# Stepwise mutation of a nanobody against a plant peptidyl-tRNA hydrolase

The starting design is a nanobody (VHH) that sits against a helix and a neighbouring strand of a peptidyl-tRNA hydrolase from green plants. All structures and outcomes here are computed predictions, and none has been checked by experiment. Residues are numbered sequentially along each chain, not by an antibody scheme.

Target sequence: MPSANSGVDEYEELAKKYEDFKMVLVVRNDLKMGKGKIAAQCSHATLGVYKHLLRRGPSILRRWEYCAQVKVVVKAETEADILALQSQARAVGLPTHITIDAGRTQIAPNSRTVMAIVGPAKLVDDVTGHLKLL

Starting nanobody: QVQLQESGGGLVQAGGSLRLSCAASGYEIEDDVTGWYRQAPGKEREFVAAIFKDGRVFYADSVKGRFTISRDNAKNTVYLQMNSLKPEDTAVYYCAAYDEETATTTYWGQGTQVTVSS

Folding the sequences together gives this model.
């Protein structure tokens, strides 16, 4: 298990301060992806953050799992919006993962499609709470 | 091992300018996101500016038009030119780096103090 070989939990202070955790999936609405593509891209983003937390953040992974792995799906309208949100999330210590699409269907290759953020609901809302639901 | 070393902070009067430098080692600055963040006493750390792998730059609204982020790949160094400084720009400024695609650790410098007096 990746968490067993780390000995470091990068997010332990967040797990001490907060109990209520969620994931937000920020979808590039401007790409006009179909429902199945959105579902797949969100799944990739979720797995990306999950793998990181297994290794480097088991404390907040357990908090989020205790919160039933709550996910909220919101939309952004440009690539620039996604990158700015990522910078804001990283500033407050939240893990992020952006799915890069290989271009097999519907959209241009190497598109940034979905960003996943996991953290305390309060901090995640500070970063993404202004975004509308998909 | 990734290391980031900030320099260039100090005391300056309002309206003045400073240039911060972030010397990076352990990665190539053109391969990751490098950015500037700041934390004033009693406040959360906030985003200031970032330069992405492809050279695109982003700024917080509070600094747009006054601050310019740039990089010199040959020196593996990222800069923040701060003009028209205001007392509310007073903070510890941190350089940070992370991979923009994958969930990875964010690496932080130790910070440099910028103080803007009236």
């Amino acid at each position: 298990m990746p968490s067993a070989n780390s000995g470091v939990d990068e997010y332990e202070e967040l797990a001490k301060k907060y109990e209520d955790f969620k994931m937000v999936l920020v979808v590039r609405n401007d790409l006009k992806m179909g429902k199945g593509k959105i579902a797949a891209q969100c799944s990739h983003a979720t797995l990306g953050v999950y793998k990181h937390l297994l290794r480097r953040g088991p404390s907040i992974l357990r908090r989020w799992e205790y919160c039933a792995q709550v996910k909220v799906v919101v939309k952004a309208e440009t690539e620039a919006d996604i990158l700015a949100l990522q910078s804001q999330a990283r500033a407050v210590g939240l893990p992020t993962h952006i799915t890069i699409d290989a271009g097999r269907t519907q959209i241009a290759p190497n598109s940034r499609t979905v960003m996943a953020i996991v953290g305390p609901a309060k901090l995640v809302d500070d970063v993404t709470g202004h975004l509308k639901l998909l | 091992q990734v290391q980031l070393q900030e320099s260039g902070g100090g005391l300056v009067q309002a309206g003045g300018s400073l240039r911060l430098s972030c010397a990076a080692s352990g990665y190539e600055i053109e391969d990751d996101v490098t950015g500037w963040y700041r934390q004033a006493p009693g406040k959360e750390r906030e985003f200031v500016a970032a330069i992405f792998k492809d050279g695109r730059v982003f700024y917080a609204d509070s600094v747009k038009g006054r601050f310019t982020i740039s990089r010199d790949n040959a020196k593996n160094t990222v800069y923040l030119q701060m003009n028209s400084l205001k007392p509310e720009d007073t903070a510890v400024y941190y350089c940070a780096a992370y991979d923009e695609e994958t969930a990875t650790t964010t690496y932080w410098g130790q910070g440099t103090q910028v103080t803007v007096s009236s």

The binder's framework residues Tyr37, Arg45 and Phe47 meet the target helix at Ser87 and Ala91. In CDR2, Phe52 and Phe58 cover target Leu83, while binder Arg56 pairs with target Glu79. CDR3 reaches from target Gln86 and Arg90 to the strand carrying His97, and on to His52 and Glu10. Each step mutates the running best, which is initially this design.

## Step 1: Pro103 and Phe104

With proline in place of Ala103 and phenylalanine in place of Thr104, predicted affinity falls sharply. No reliable binding arrangement emerges. In the starting design, these CDR3 residues make backbone hydrogen bonds to target His52, His97 and Arg90. Proline restricts the backbone and lacks an amide hydrogen, while phenylalanine adds bulk, so either could disturb the loop.

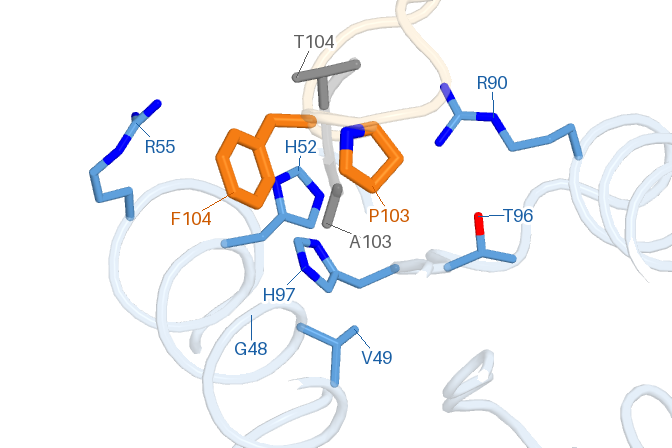
Pro103 and Phe104 near target His52, Arg90 and His97, with old side chains gray, new ones orange and target residues blue. These views use one predicted model apiece and draw its polar contacts as dashes; the text follows the consensus of the predictions, so the two can differ.

## Step 2: Leu99 and Asn102

The variant with leucine in place of Asp99 and asparagine in place of Thr102 has much lower predicted affinity than the running best. Its placement is uncertain. Asp99 only grazes target Gln86 and Arg90, whereas Thr102 rests against target His97. Losing that packing or altering the loop's shape could be responsible.

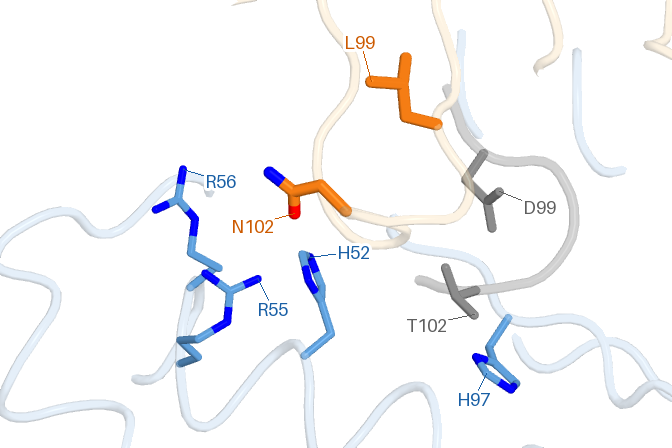
Leu99 and Asn102, overlaid on the earlier pose, with target His52 and His97.

## Step 3: Lys58 and Phe98

Lysine in place of Phe58, with phenylalanine in place of Tyr98, sends computed affinity far down. The model cannot dock the variant convincingly. Lysine brings a charge to the nonpolar patch at target Ala80 and Leu83, and phenylalanine lacks the hydroxyl that bonds to target Ser87. This step cannot separate the two effects.

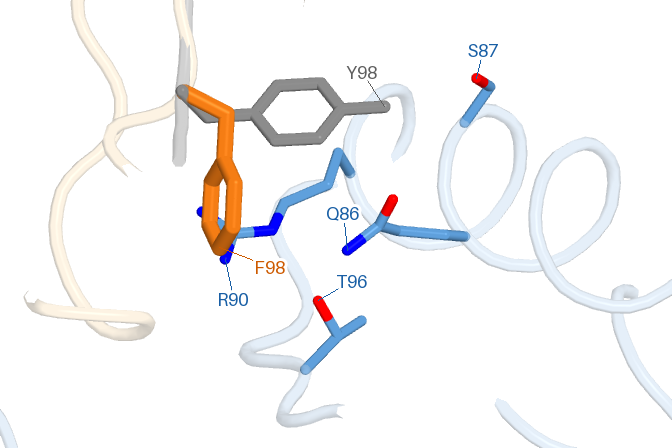
Phe98, overlaid on the earlier pose, beside target Gln86, Ser87 and Arg90.

## Step 4: Asn98 and Arg100

With asparagine in place of Tyr98 and arginine in place of Glu100, the modelled interaction loses much of its strength. No dependable pose remains. Asparagine is too small to replace the ring lying on target Gln86 and Arg90. Arginine would turn Glu100's salt bridge with target Arg112 into a meeting of like charges.

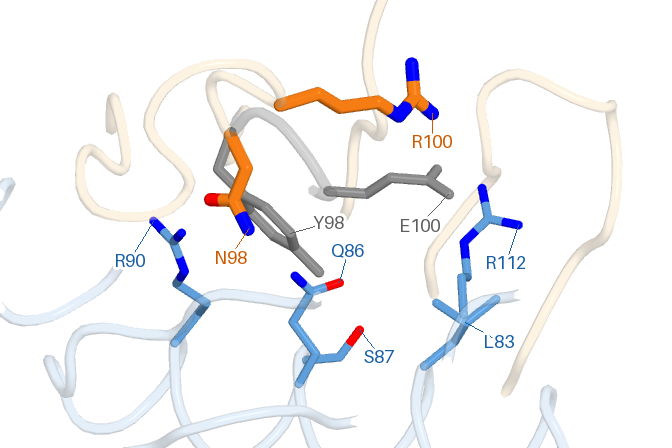
Asn98 and Arg100, overlaid on the earlier pose, near target Gln86, Arg90 and Arg112.

## Step 5: Val100 and Lys102

Carrying valine in place of Glu100 and lysine in place of Thr102, the binder is expected to associate far less readily than the running best. Its position is again unresolved. Valine cannot pair with target Arg112, and lysine puts a long, charged chain where threonine meets target His97. Either may contribute.

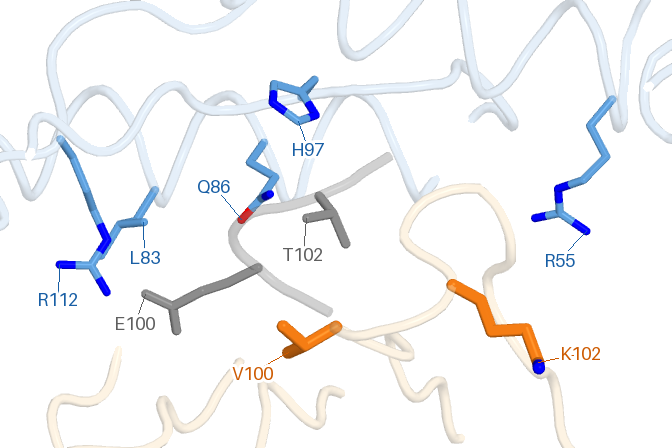
Val100 and Lys102, overlaid on the earlier pose, near target His97 and Arg112.

## Step 6: Phe98

With phenylalanine in place of Tyr98 as the only mutation, predicted affinity drops steeply. The model finds no trustworthy pose. Only a hydroxyl is removed, which suggests that the starting arrangement depends on its hydrogen bond to target Ser87. This mutation alone could account for step 3.

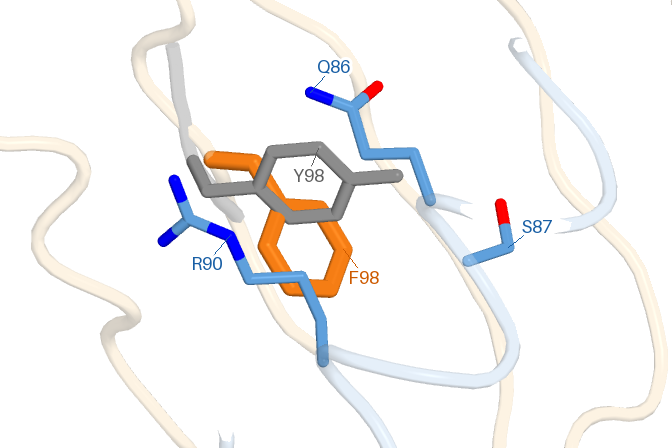
Phe98, overlaid on the earlier pose, with target Gln86, Ser87 and Arg90.

## Step 7: Val58 and Val104

The variant with valine in place of both Phe58 and Thr104 has much higher predicted affinity and becomes the running best. The binder shifts on the target. Thr104 offered a backbone hydrogen bond to target Arg90; Val104 bonds through its backbone to target Tyr11 and nestles among Tyr11, His52, Leu53 and Arg56. Exchanging a hydroxyl for a methyl plausibly suits this partly nonpolar site.

In CDR2, Val58 touches target Leu83 and Ala84, where the ring covered Ala80 and Leu83. Binder Asp54 gains a salt bridge to target Arg112, and Tyr98 loses its bond to target Ser87. Neither valine can be credited alone.

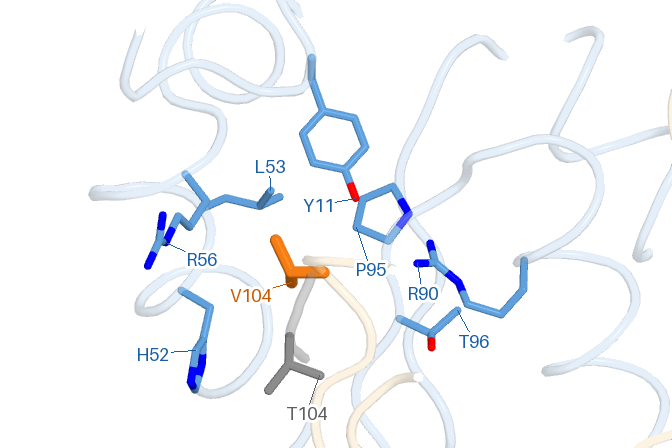
Val104 among target Tyr11, His52, Leu53 and Arg56.

## Step 8: Ile56 and Phe98

Isoleucine in place of binder Arg56, with phenylalanine in place of Tyr98, moves computed affinity up, and both are carried forward. Arginine paired with target Glu79 but lay close to the like charge of target Arg112. Isoleucine gives up both interactions and packs against Glu79 and Leu83. Phe98 keeps the ring's contacts with target Gln86 and Arg90, while binder Tyr37 now bonds to the backbone of target Ser87.

The contrast with step 6 probably reflects the shifted pose, in which the Tyr98 hydroxyl had already lost its partner. Which mutation supplies the gain is unresolved.

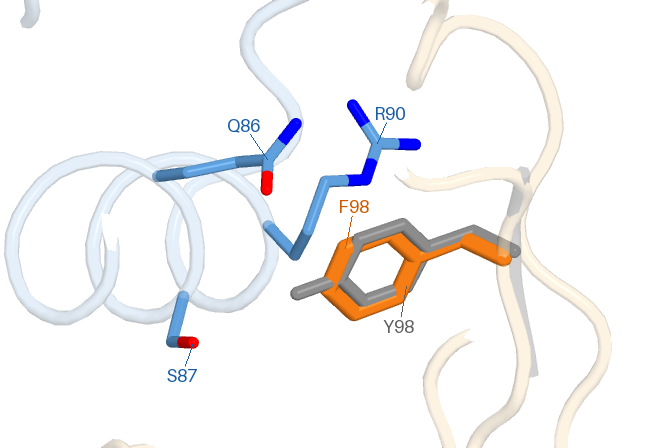
Phe98 beside target Gln86, Ser87 and Arg90.

## Step 9: Ile52

With isoleucine in place of Phe52, the modelled interaction is far weaker than that of the running best. Both side chains contact target Leu83, but binder Val58 loses its hold there, and binder Asp32 and Tyr37 lose hydrogen bonds to the target backbone. The flat ring may seat CDR2 in a way that a branched chain cannot.

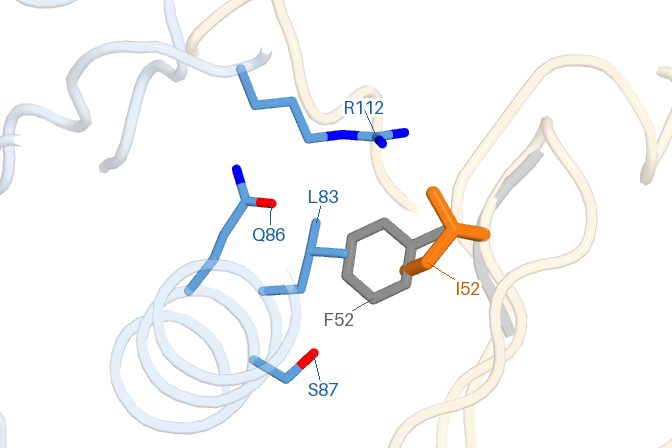
Ile52 near target Leu83, Gln86 and Ser87.

## Step 10: Val32 and Glu98

Given valine in place of Asp32 and glutamate in place of Phe98, the binder is expected to associate much less readily. Val32, in CDR1, still touches target Met1 but loses the hydrogen bond to its backbone. Glu98 forms a salt bridge with target Arg90 but leaves Gln86, and binder Tyr37 parts from target Ser87. The new charge pair apparently cannot offset the combined losses.

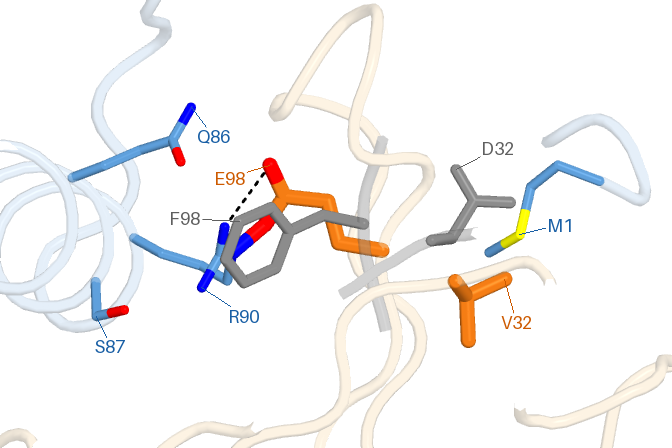
Val32 and Glu98 with target Met1, Gln86 and Arg90.

## Step 11: His27 and Phe56

With histidine in place of Tyr27 and phenylalanine in place of Ile56, predicted affinity stays about where it was, and the running best is retained. Position 27 lets go of target Met1, and binder Val2 and Asp32 also release the target's N-terminus. Phe56 adds target Ala80 to the existing contacts with Glu79 and Leu83. The effects may cancel, or both may be small.

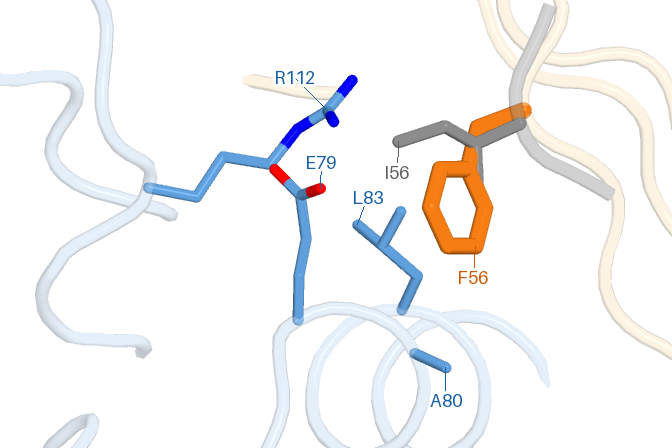
Phe56 beside target Glu79, Ala80 and Leu83.

## Step 12: Trp99

The variant with tryptophan in place of Asp99 has far lower predicted affinity. In the running best, Asp99 lies against target Met1. Trp99 instead makes a backbone hydrogen bond to target Arg90, and binder Val2, Tyr27 and Asp32 lose contacts with the target's N-terminus. Step 11 tolerates similar losses, so the contacts do not fully explain this result; aspartate may help shape CDR3.

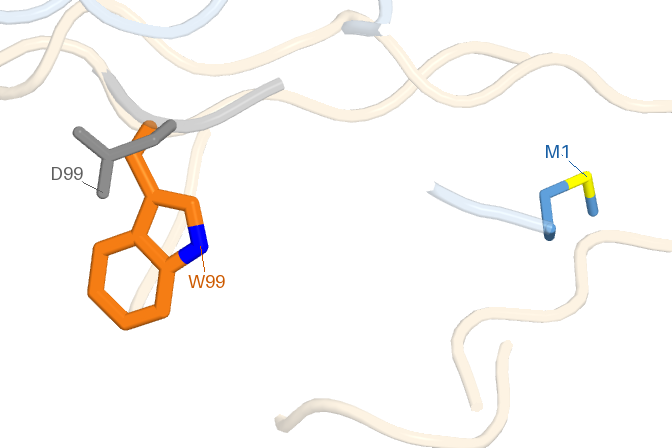
Trp99 with target Met1.

## Step 13: Asp52 and Leu100

Aspartate in place of Phe52, with leucine in place of Glu100, brings computed affinity sharply down. No credible pose is found. Aspartate sets a charge against nonpolar target Leu83, and leucine cannot keep the salt bridge to target Arg112. Both mismatch their partners, though their shares of the loss are unknown.

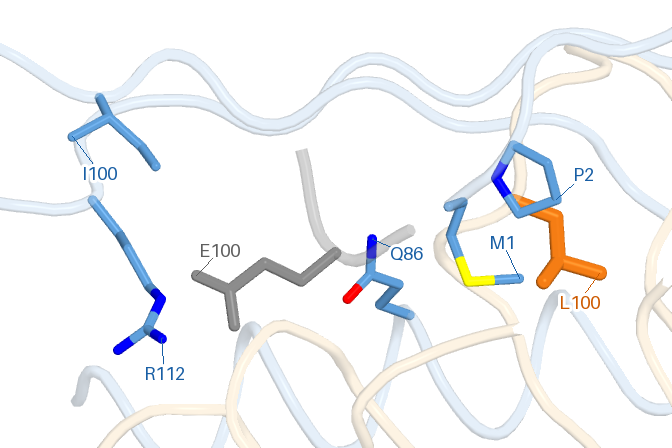
Leu100, overlaid on the earlier pose, near target Gln86, Ile100 and Arg112.

## Step 14: Gly103

With glycine in place of Ala103, the modelled interaction gains strength, and this variant becomes the running best. Alanine contacted target Gln86 and Arg90 and made backbone hydrogen bonds to Arg90 and Thr96. Glycine keeps only the bond to Arg90. Nearby, binder Glu100 gains a backbone bond to target Ile98 and binder Thr102 one to target His52, although Tyr37 leaves target Ser87. Glycine's flexibility plausibly lets the whole loop settle better.

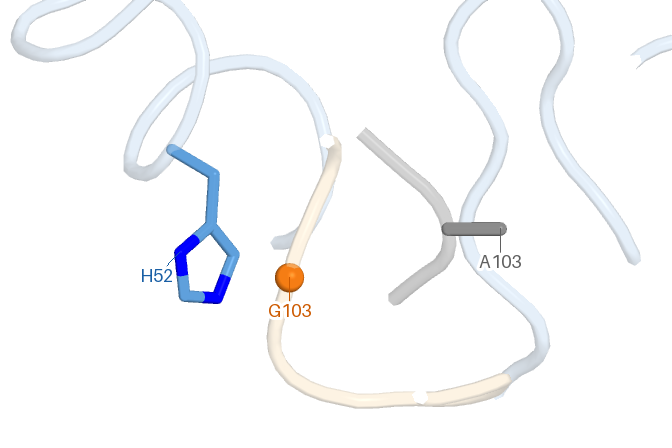
The glycine mutation at position 103 with target His52, the old binder overlaid on the new pose.

## Step 15: Tyr52 and Gly97

With tyrosine in place of Phe52 and glycine in place of Ala97, the binder is expected to associate far less readily than the running best. Tyr52 stays on target Leu83 and adds hydrogen bonds to its backbone and to target Gln86. Gly97 loses alanine's faint contact with target Met1, and binder Val2, Tyr27 and Asp32 lose N-terminal contacts too. The cause is unclear: the hydroxyl may be costly to bury, or glycine may loosen the base of CDR3.

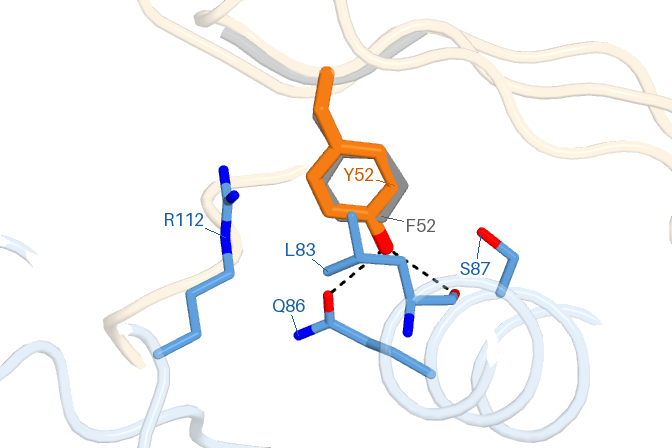
Tyr52 beside target Leu83 and Gln86.

## The final design

The best design overall is that of step 14, carrying Ile56, Val58, Phe98, Gly103 and Val104. Its interface is modelled with confidence, and its predicted affinity is far above the starting design's.

Final nanobody: QVQLQESGGGLVQAGGSLRLSCAASGYEIEDDVTGWYRQAPGKEREFVAAIFKDGIVVYADSVKGRFTISRDNAKNTVYLQMNSLKPEDTAVYYCAAFDEETGVTTYWGQGTQVTVSS

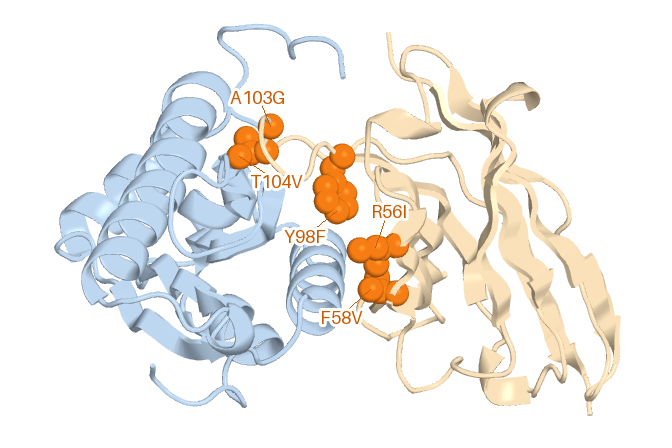
The final complex, target pale blue and binder pale orange, with side chains that differ from the start as orange spheres.

## What this target wants from a binder

The predictions favor nonpolar cover for the target helix around Leu83: phenylalanine at binder position 52, isoleucine or possibly phenylalanine at 56, and valine at 58. They favor an aromatic ring at 98 against target Gln86 and Arg90, with a hydroxyl only where the pose gives it a partner. Acidic side chains at 54 and 100 complement target Arg112. CDR3 binds largely through its backbone and fares best with glycine at 103 and valine at 104, the latter against target Tyr11 and Leu53.

The predictions argue against replacing binder Phe52, Asp99, Glu100 or Thr102, putting charges on the Leu83 patch, or stiffening the CDR3 tip, although much of this evidence comes from paired mutations. An added hydrogen bond or salt bridge does not by itself ensure stronger predicted binding.